User: The target is a Secretin/TonB short N-terminal domain-containing protein from Saccharibacter, possibly just one domain of it.

Target sequence: MSLRFIPMIVLIGMSMLAPSAAHAVCSLNQTLPYHYPAQRMDETLQDFAHHSGCFVQISPDALKDHQTASLHGRYRPLTALRRLIRHIPNLRAESTEEGLLVREIRHRT

Starting 66-residue minibinder: QSKIYDKLKYYFGGRNLFGMSPLIEKNPDKILELIKEAEEEGKSKREIRKAIMELLQEEYEKAQQQ

Backbone model:
């Protein structure tokens, strides 16, 4: 089998085996792949912040008892965050100078 | 340490800070020292919050380069 040839090239295969998550600073213009099931918001945001390189701030009340929507595809970080919370009324994702913020908006239309 | 989290609660309005906890816990004294120096210089609450975020972003970048 062709696998016999590979031992000599073995593990210098140049990180193709397990590339690290993206290591960019929070760049709002950088498109990244995301693959999340619908799950607890705290679980998603913990991985999202690590993967995107963007810190995420959210109040306890906005975080409590919510699930993020599933997300599959390539998105800019703010777009990805907006899609993760698209089904939750009164939550809004915003960019700040230092990262991302999810805030609860109070209706007074 | 509880002192660091009390300061962070004040400057970030009690918000949860996803992505920051591992960095905060690695270097709590460095963050506290930055806060102390900025307070002594008379920086505003917003300026200090921004300085904390910049430090954490810098530490994140350093961890990724190792």
């Amino acid at each position: 089998m062709s696998l016999r040839f590979i031992p000599m090239i073995v593990l210098i295969g140049m990180s193709m085996l397990a590339p690290s998550a993206a290591h960019a600073v929070c760049s709002l213009n950088q498109t990244l792949p995301y693959h999340y099931p619908a799950q607890r918001m705290d679980e998603t945001l913990q991985d999202f912040a690590h993967h995107s390189g963007c810190f995420v701030q959210i109040s306890p009340d906005a975080l409590k008892d919510h699930q993020t929507a599933s997300l599959h595809g390539r998105y800019r970080p703010l777009t990805a965050l907006r899609r993760l919370i698209r089904h939750i009324p009164n939550l809004r994702a915003e960019s700040t100078e230092e990262g991302l913020l999810v805030r609860e908006i109070r209706h007074r239309t | 340490q509880s002192k660091i989290y009390d300061k962070l609660k004040y400057y970030f309005g009690g918000r949860n800070l996803f992505g920051m906890s591992p960095l905060i816990e690695k270097n709590p004294d460095k963050i506290l020292e930055l806060i102390k120096e900025a307070e002594e210089e008379g920086k505003s609450k917003r300026e200090i919050r921004k300085a904390i975020m910049e430090l954490l972003q810098e530490e994140y970048e350093k961890a990724q380069q190792q």

What is the site like?

Expert: It centers on a target strand, Val56 to Ile58, with Phe55 just before it. Nearby are helical Leu45, His50 and Leu63, and an acidic loop carrying Glu97 and Glu98. All structures here are modeled, so every effect on binding is a prediction. Each step is compared with the template, the best design so far.

User: The first step is F12M/G14L. Binder Phe12 rests on target Gln57, and Gly14 grazes target Pro60. What happens?

Expert: Predicted affinity decreases sharply, and no reliable pose emerges. The loop may need glycine's flexibility, or the aromatic ring may matter.

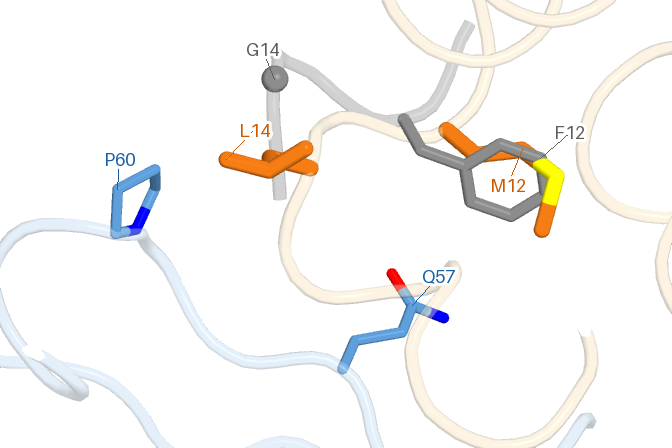
F12M/G14L overlaid on the earlier pose near target Gln57 and Pro60, with old side chains gray, new ones orange and target residues blue. Dashes in these pictures mark polar contacts in a single prediction; the description keeps to bonds found in a majority of the models.

User: What about F18H/M20T/Q64H? Binder Phe18 pairs backbones with target Val56 and packs against Leu45, Ile58 and Leu63. Met20 touches target Phe55, and Gln64 brushes His50.

Expert: This is predicted to destabilize the complex greatly, leaving its geometry uncertain. More polar side chains at 18 and 20 probably suit those greasy surfaces poorly.

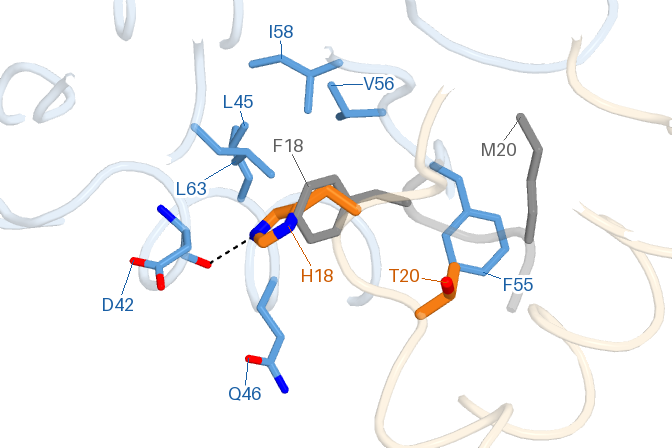
F18H/M20T beside target Leu45, Phe55 and Val56.

User: And M20A/Y60F/E61A? Binder Met20 touches target Phe55, Tyr60 hydrogen-bonds to the target's His50 backbone, and Glu61 skims Val25.

Expert: Predicted affinity increases, making this the template. Ala20 still reaches target Phe55, while Phe60 nestles among Val25, His50, Gly53 and Phe55. Binder Gln64 takes over the hydrogen bond. Losing the hydroxyl may let the ring settle better, though the changes share the credit.

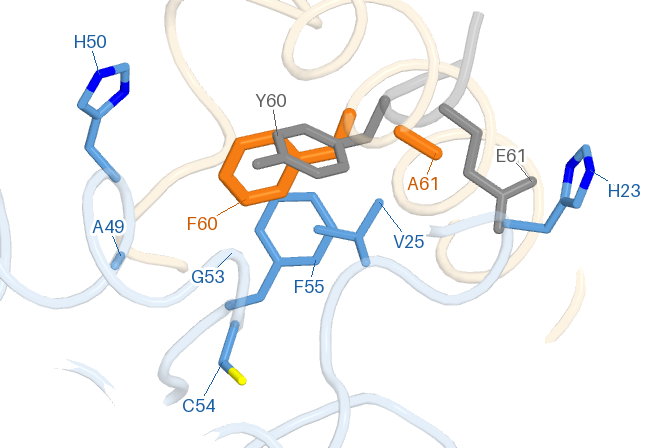
Y60F/E61A near target Val25, His50 and Phe55.

User: Next is R15G/F18L. Binder Arg15 hydrogen-bonds to target Gln57, and Phe18 covers the patch around Leu45.

Expert: A large decrease in predicted affinity follows, with no dependable pose. Leucine is still hydrophobic, so its shape or the lost arginine may be responsible.

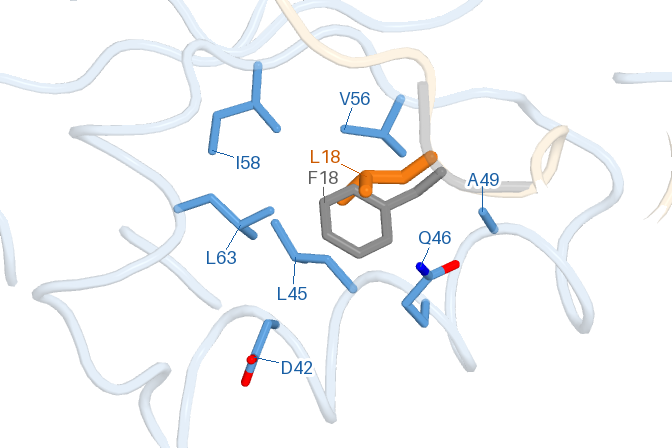
F18L facing target Leu45, Val56 and Leu63.

User: How does F18D/L56G fare? Binder Phe18 sits on that same patch, and Leu56 on target Phe55.

Expert: The pair is predicted to destabilize the complex severely, and the binder's placement is unclear. Burying a charge is likely costly, and glycine removes packing and can loosen a helix.

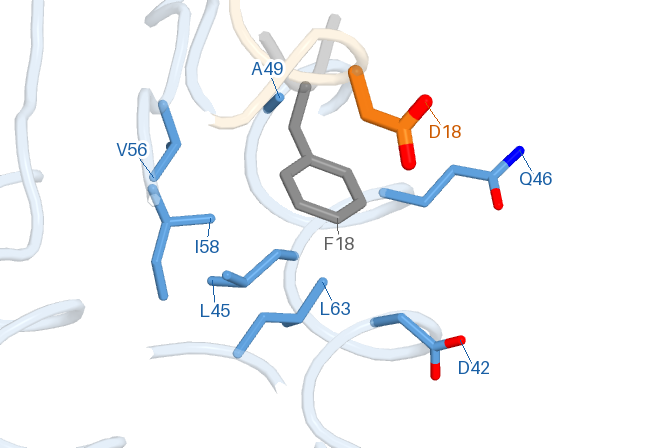
F18D overlaid on the earlier pose near target Leu45, Val56 and Ile58.

User: And N16I/F18V? Binder Asn16 and Phe18 pair their backbones with target Ile58 and Val56, respectively.

Expert: Together they are predicted to stabilize the complex, and both enter the template. The backbone bonds persist, Ile16 adds packing on target Ile58 and Pro60, and Val18 still meets Leu45 and Leu63. Both residues are beta-branched, which plausibly favors the strand that pairs with the target.

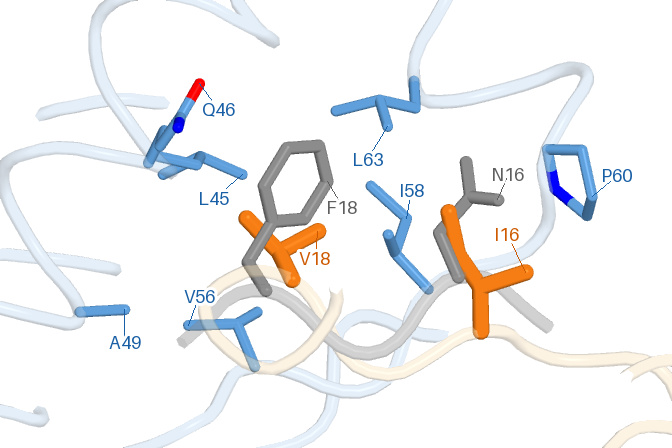
N16I/F18V along target Val56, Ile58 and Pro60.

User: What of V18F/G19V/A61S? Binder Val18 contacts target Leu45 and Leu63, Gly19 lightly touches Ala49 and Phe55, and Ala61 meets His23 and Ala24.

Expert: Predicted affinity decreases steeply, without a trustworthy pose. Earlier designs accommodate Phe18, so crowding or backbone strain from Val19 is a reasonable suspect.

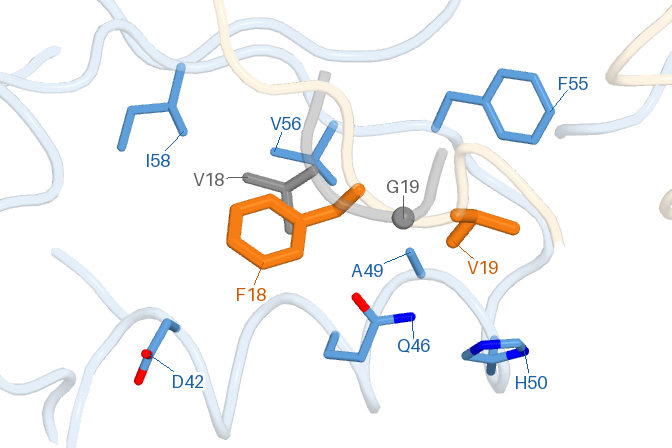
V18F/G19V near target Ala49, Phe55 and Val56.

User: Then I16W/G19V/Q64L? Binder Ile16 lies on target Ile58 and Pro60, Gly19 near Ala49, and Gln64 bonds to the His50 backbone.

Expert: These are predicted to destabilize the complex greatly, and no convincing pose forms. Val19 is again suspect, but tryptophan's bulk and leucine's inability to replace that side-chain bond could contribute.

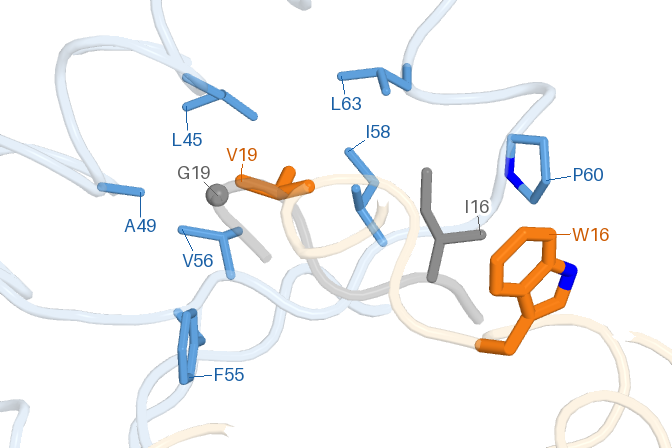
I16W/G19V beside target Ala49, Ile58 and Pro60.

User: What does K50I/M53I do? Binder Lys50 has no lasting contact, and Met53 touches target Phe55 and Glu98.

Expert: Predicted affinity increases, and the template takes both. Ile50 packs on target Glu97 and Glu98, Ile53 keeps Glu98, and binder Arg46 gains a salt bridge to Glu97. The isoleucines may seat this helix against the acidic loop, bringing opposite charges together.

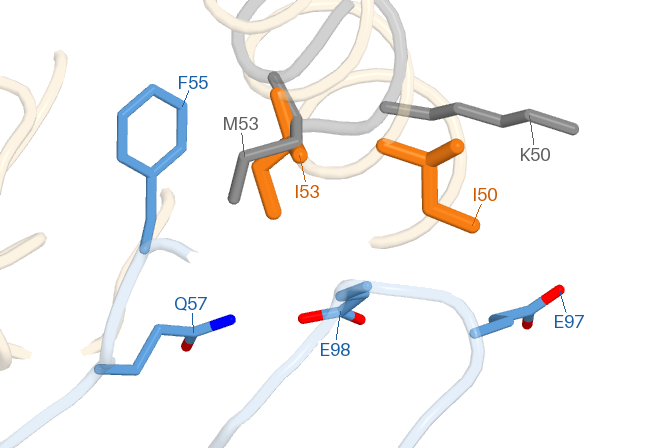
K50I/M53I near target Phe55, Glu97 and Glu98.

User: Consider V18F/A20M/I53M, which restores starting residues. Binder Val18 touches target Leu45, Ala20 touches Phe55, and Ile53 touches Glu98.

Expert: Here predicted affinity decreases markedly. Yet Phe18 regains target Asp42 and Ile58, and Met53 regains Phe55. The contacts don't explain the loss, and a broader footprint need not mean a better fit.

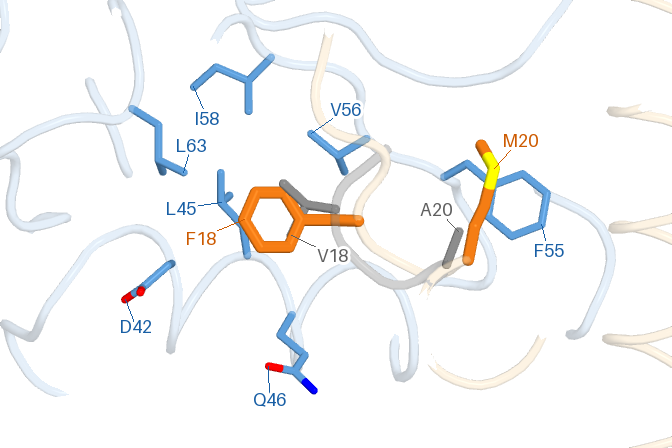
V18F/A20M against target Leu45, Phe55 and Ile58.

User: And N27H/E37K? Neither binder residue steadily touches the target.

Expert: Predicted affinity is essentially unchanged, so the template stays. Both replacements also remain clear of the interface, which probably explains it.

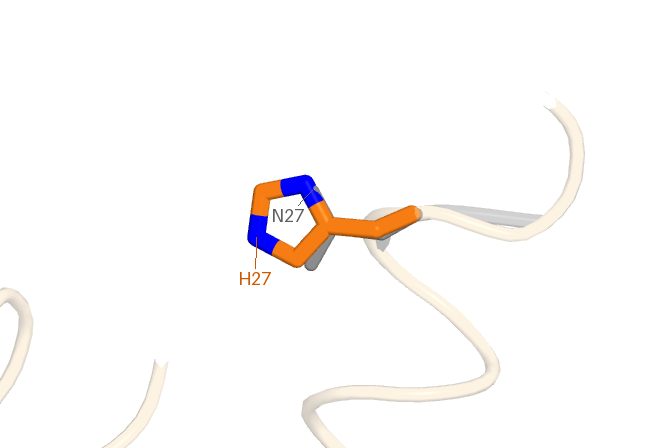
N27H, with no target residue close enough to draw.

User: How about F60T/Q65G? Binder Phe60 lies among target Val25, His50, Gly53 and Phe55, while Gln65 grazes Ser20.

Expert: The changes are predicted to destabilize the complex substantially. The pose shifts, Thr60 only brushes target Phe55, and Gly65 makes no lasting contact. Threonine is probably too small to replace the ring.

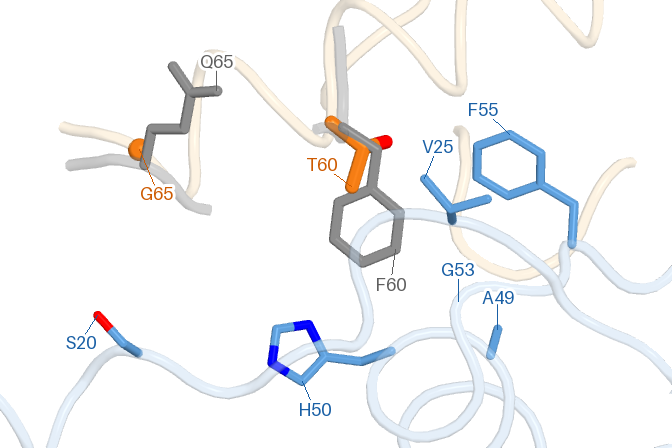
F60T/Q65G near target Ser20, Val25, His50 and Phe55.

User: What about S21E/P28A, at binder positions without steady target contacts?

Expert: Predicted affinity holds about level, and neither is kept. Glu21 just reaches target Gln46 and binder Val18 loses its packing on Val56, apparently with little net effect.

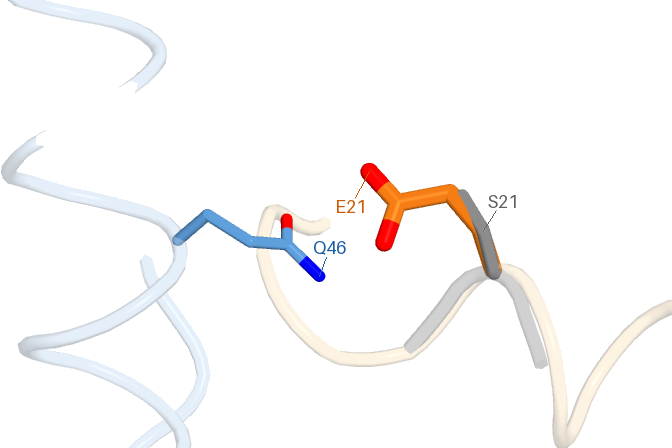
S21E beside target Gln46.

User: And I16L/R49H/I50L? Binder Ile16 pairs with target Ile58, Arg49 forms a salt bridge with Glu98, and Ile50 touches Glu97 and Glu98.

Expert: Predicted affinity decreases. Leu16 keeps the pairing, but His49 loses the salt bridge and Leu50 loses target Glu97. A weaker hold on the acidic loop is a likely cause.

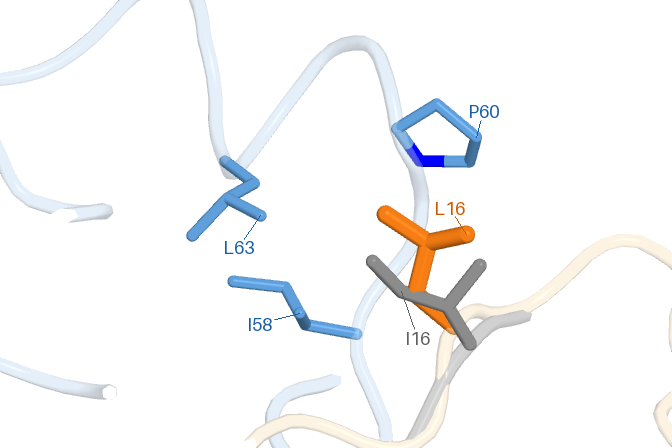
I16L near target Ile58, Pro60 and Leu63.

User: Next, L17Y/V18Y/Q57I. Binder Leu17 rests on target Gln57, Val18 on target Leu45 and Leu63, and the binder's own Gln57 on target Phe55.

Expert: This is predicted to destabilize the complex strongly, with no credible pose. Two bulky tyrosines may disturb the strand pairing, though Ile57 cannot be excluded.

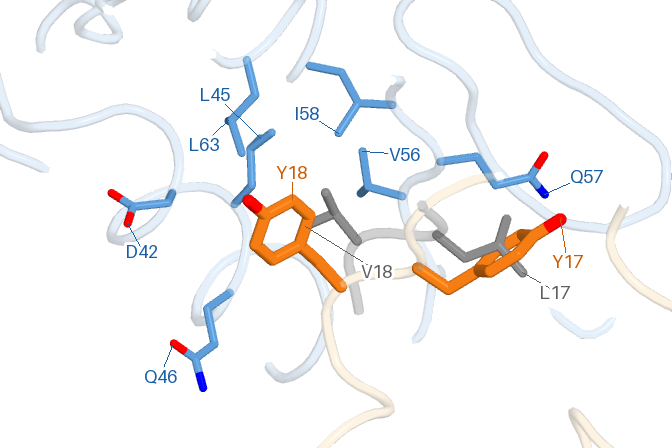
L17Y/V18Y beside target Leu45, Val56 and Gln57.

User: What happens with F12I/L56F? Binder Phe12 contacts target Gln57, and Leu56 contacts target Phe55.

Expert: There is a steep decrease in predicted affinity, and the pose is unresolved. The added ring might crowd target Phe55, or position 12 may need its phenylalanine.

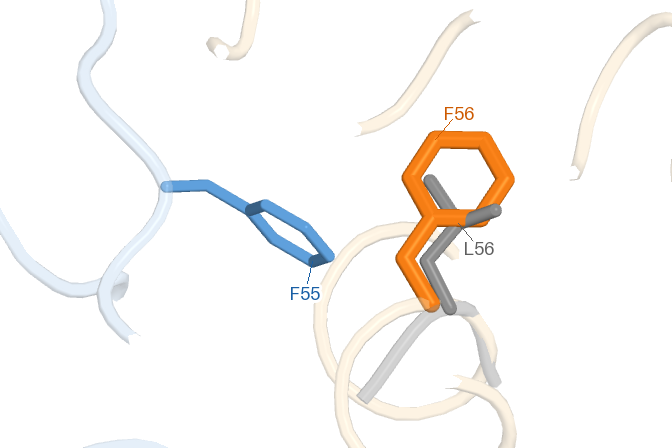
L56F overlaid on the earlier pose beside target Phe55.

User: And A20K/F60W? Both binder residues touch target Phe55, and Phe60 also meets Val25, His50 and Gly53.

Expert: Predicted affinity decreases greatly. Lys20 still touches target Phe55, but Trp60 loses it and Val25. Tryptophan may be oversized here, and lysine brings charge to a nonpolar surface.

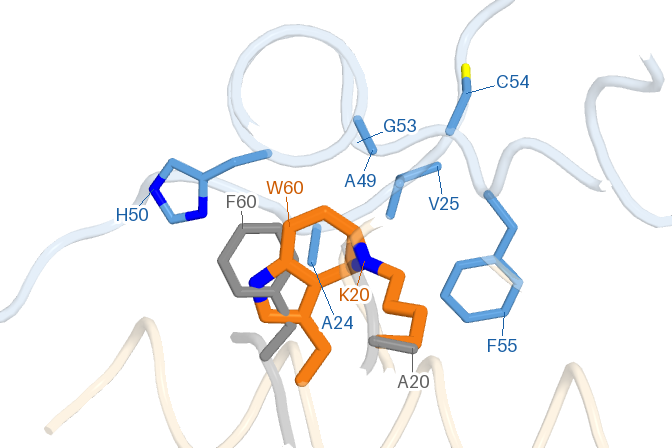
A20K/F60W near target Val25, His50 and Phe55.

User: What about Q1N/Y11I/S21E? None of these binder positions has a steady target contact.

Expert: The trio is predicted to stabilize the complex and becomes the template. None gains a contact, and binder Val18 loses its packing on target Val56, so the contacts offer no explanation. An effect on the binder's own fold is possible.

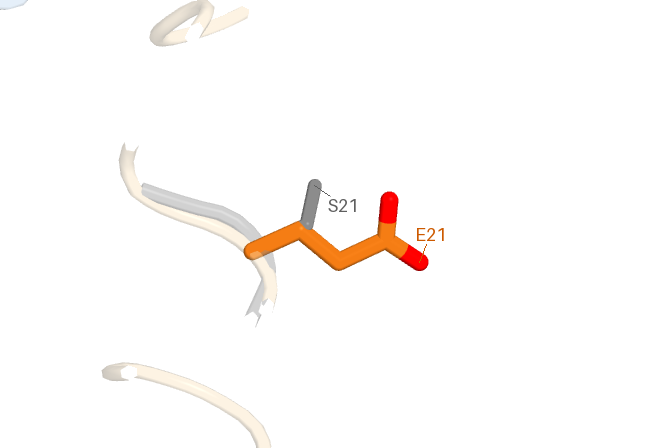
S21E, with no target residue near enough to show.

User: Which design is best overall?

Expert: That one, with a confidently modeled interface and a large increase in predicted affinity over the start.

Final sequence: NSKIYDKLKYIFGGRILVGAEPLIEKNPDKILELIKEAEEEGKSKREIRIAIIELLQEEFAKAQQQ

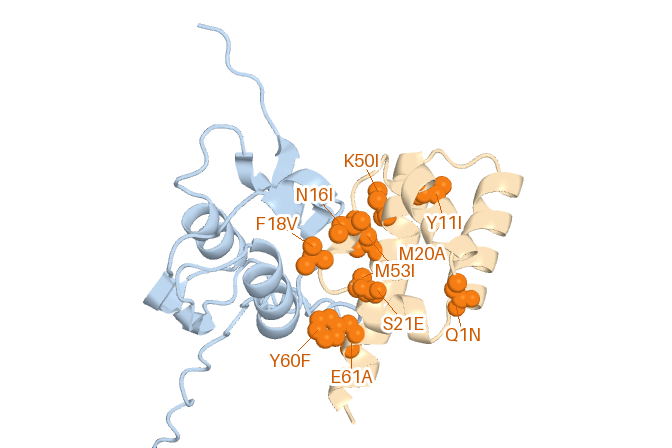
The final complex, with the target pale blue, the binder pale orange and side chains that differ from the start as orange spheres.

User: So what does this target want from a binder?

Expert: The predictions favor a short strand pairing with target Val56 and Ile58, with beta-branched hydrophobic residues at binder positions 16 and 18. Around target Phe55, they favor a small Ala20, aliphatic Leu23 and Leu56, and Phe60, whose ring also reaches Val25 and His50. The target's Glu97 and Glu98 suit binder arginines at 46 and 49, backed by isoleucines at 50 and 53.

Since changes come in groups, individual preferences remain inferences. The predictions favor keeping binder Phe12, Arg15 and the glycines at 14 and 19, and avoiding polar or charged residues at 18 and 20, or a much smaller or larger side chain at 60.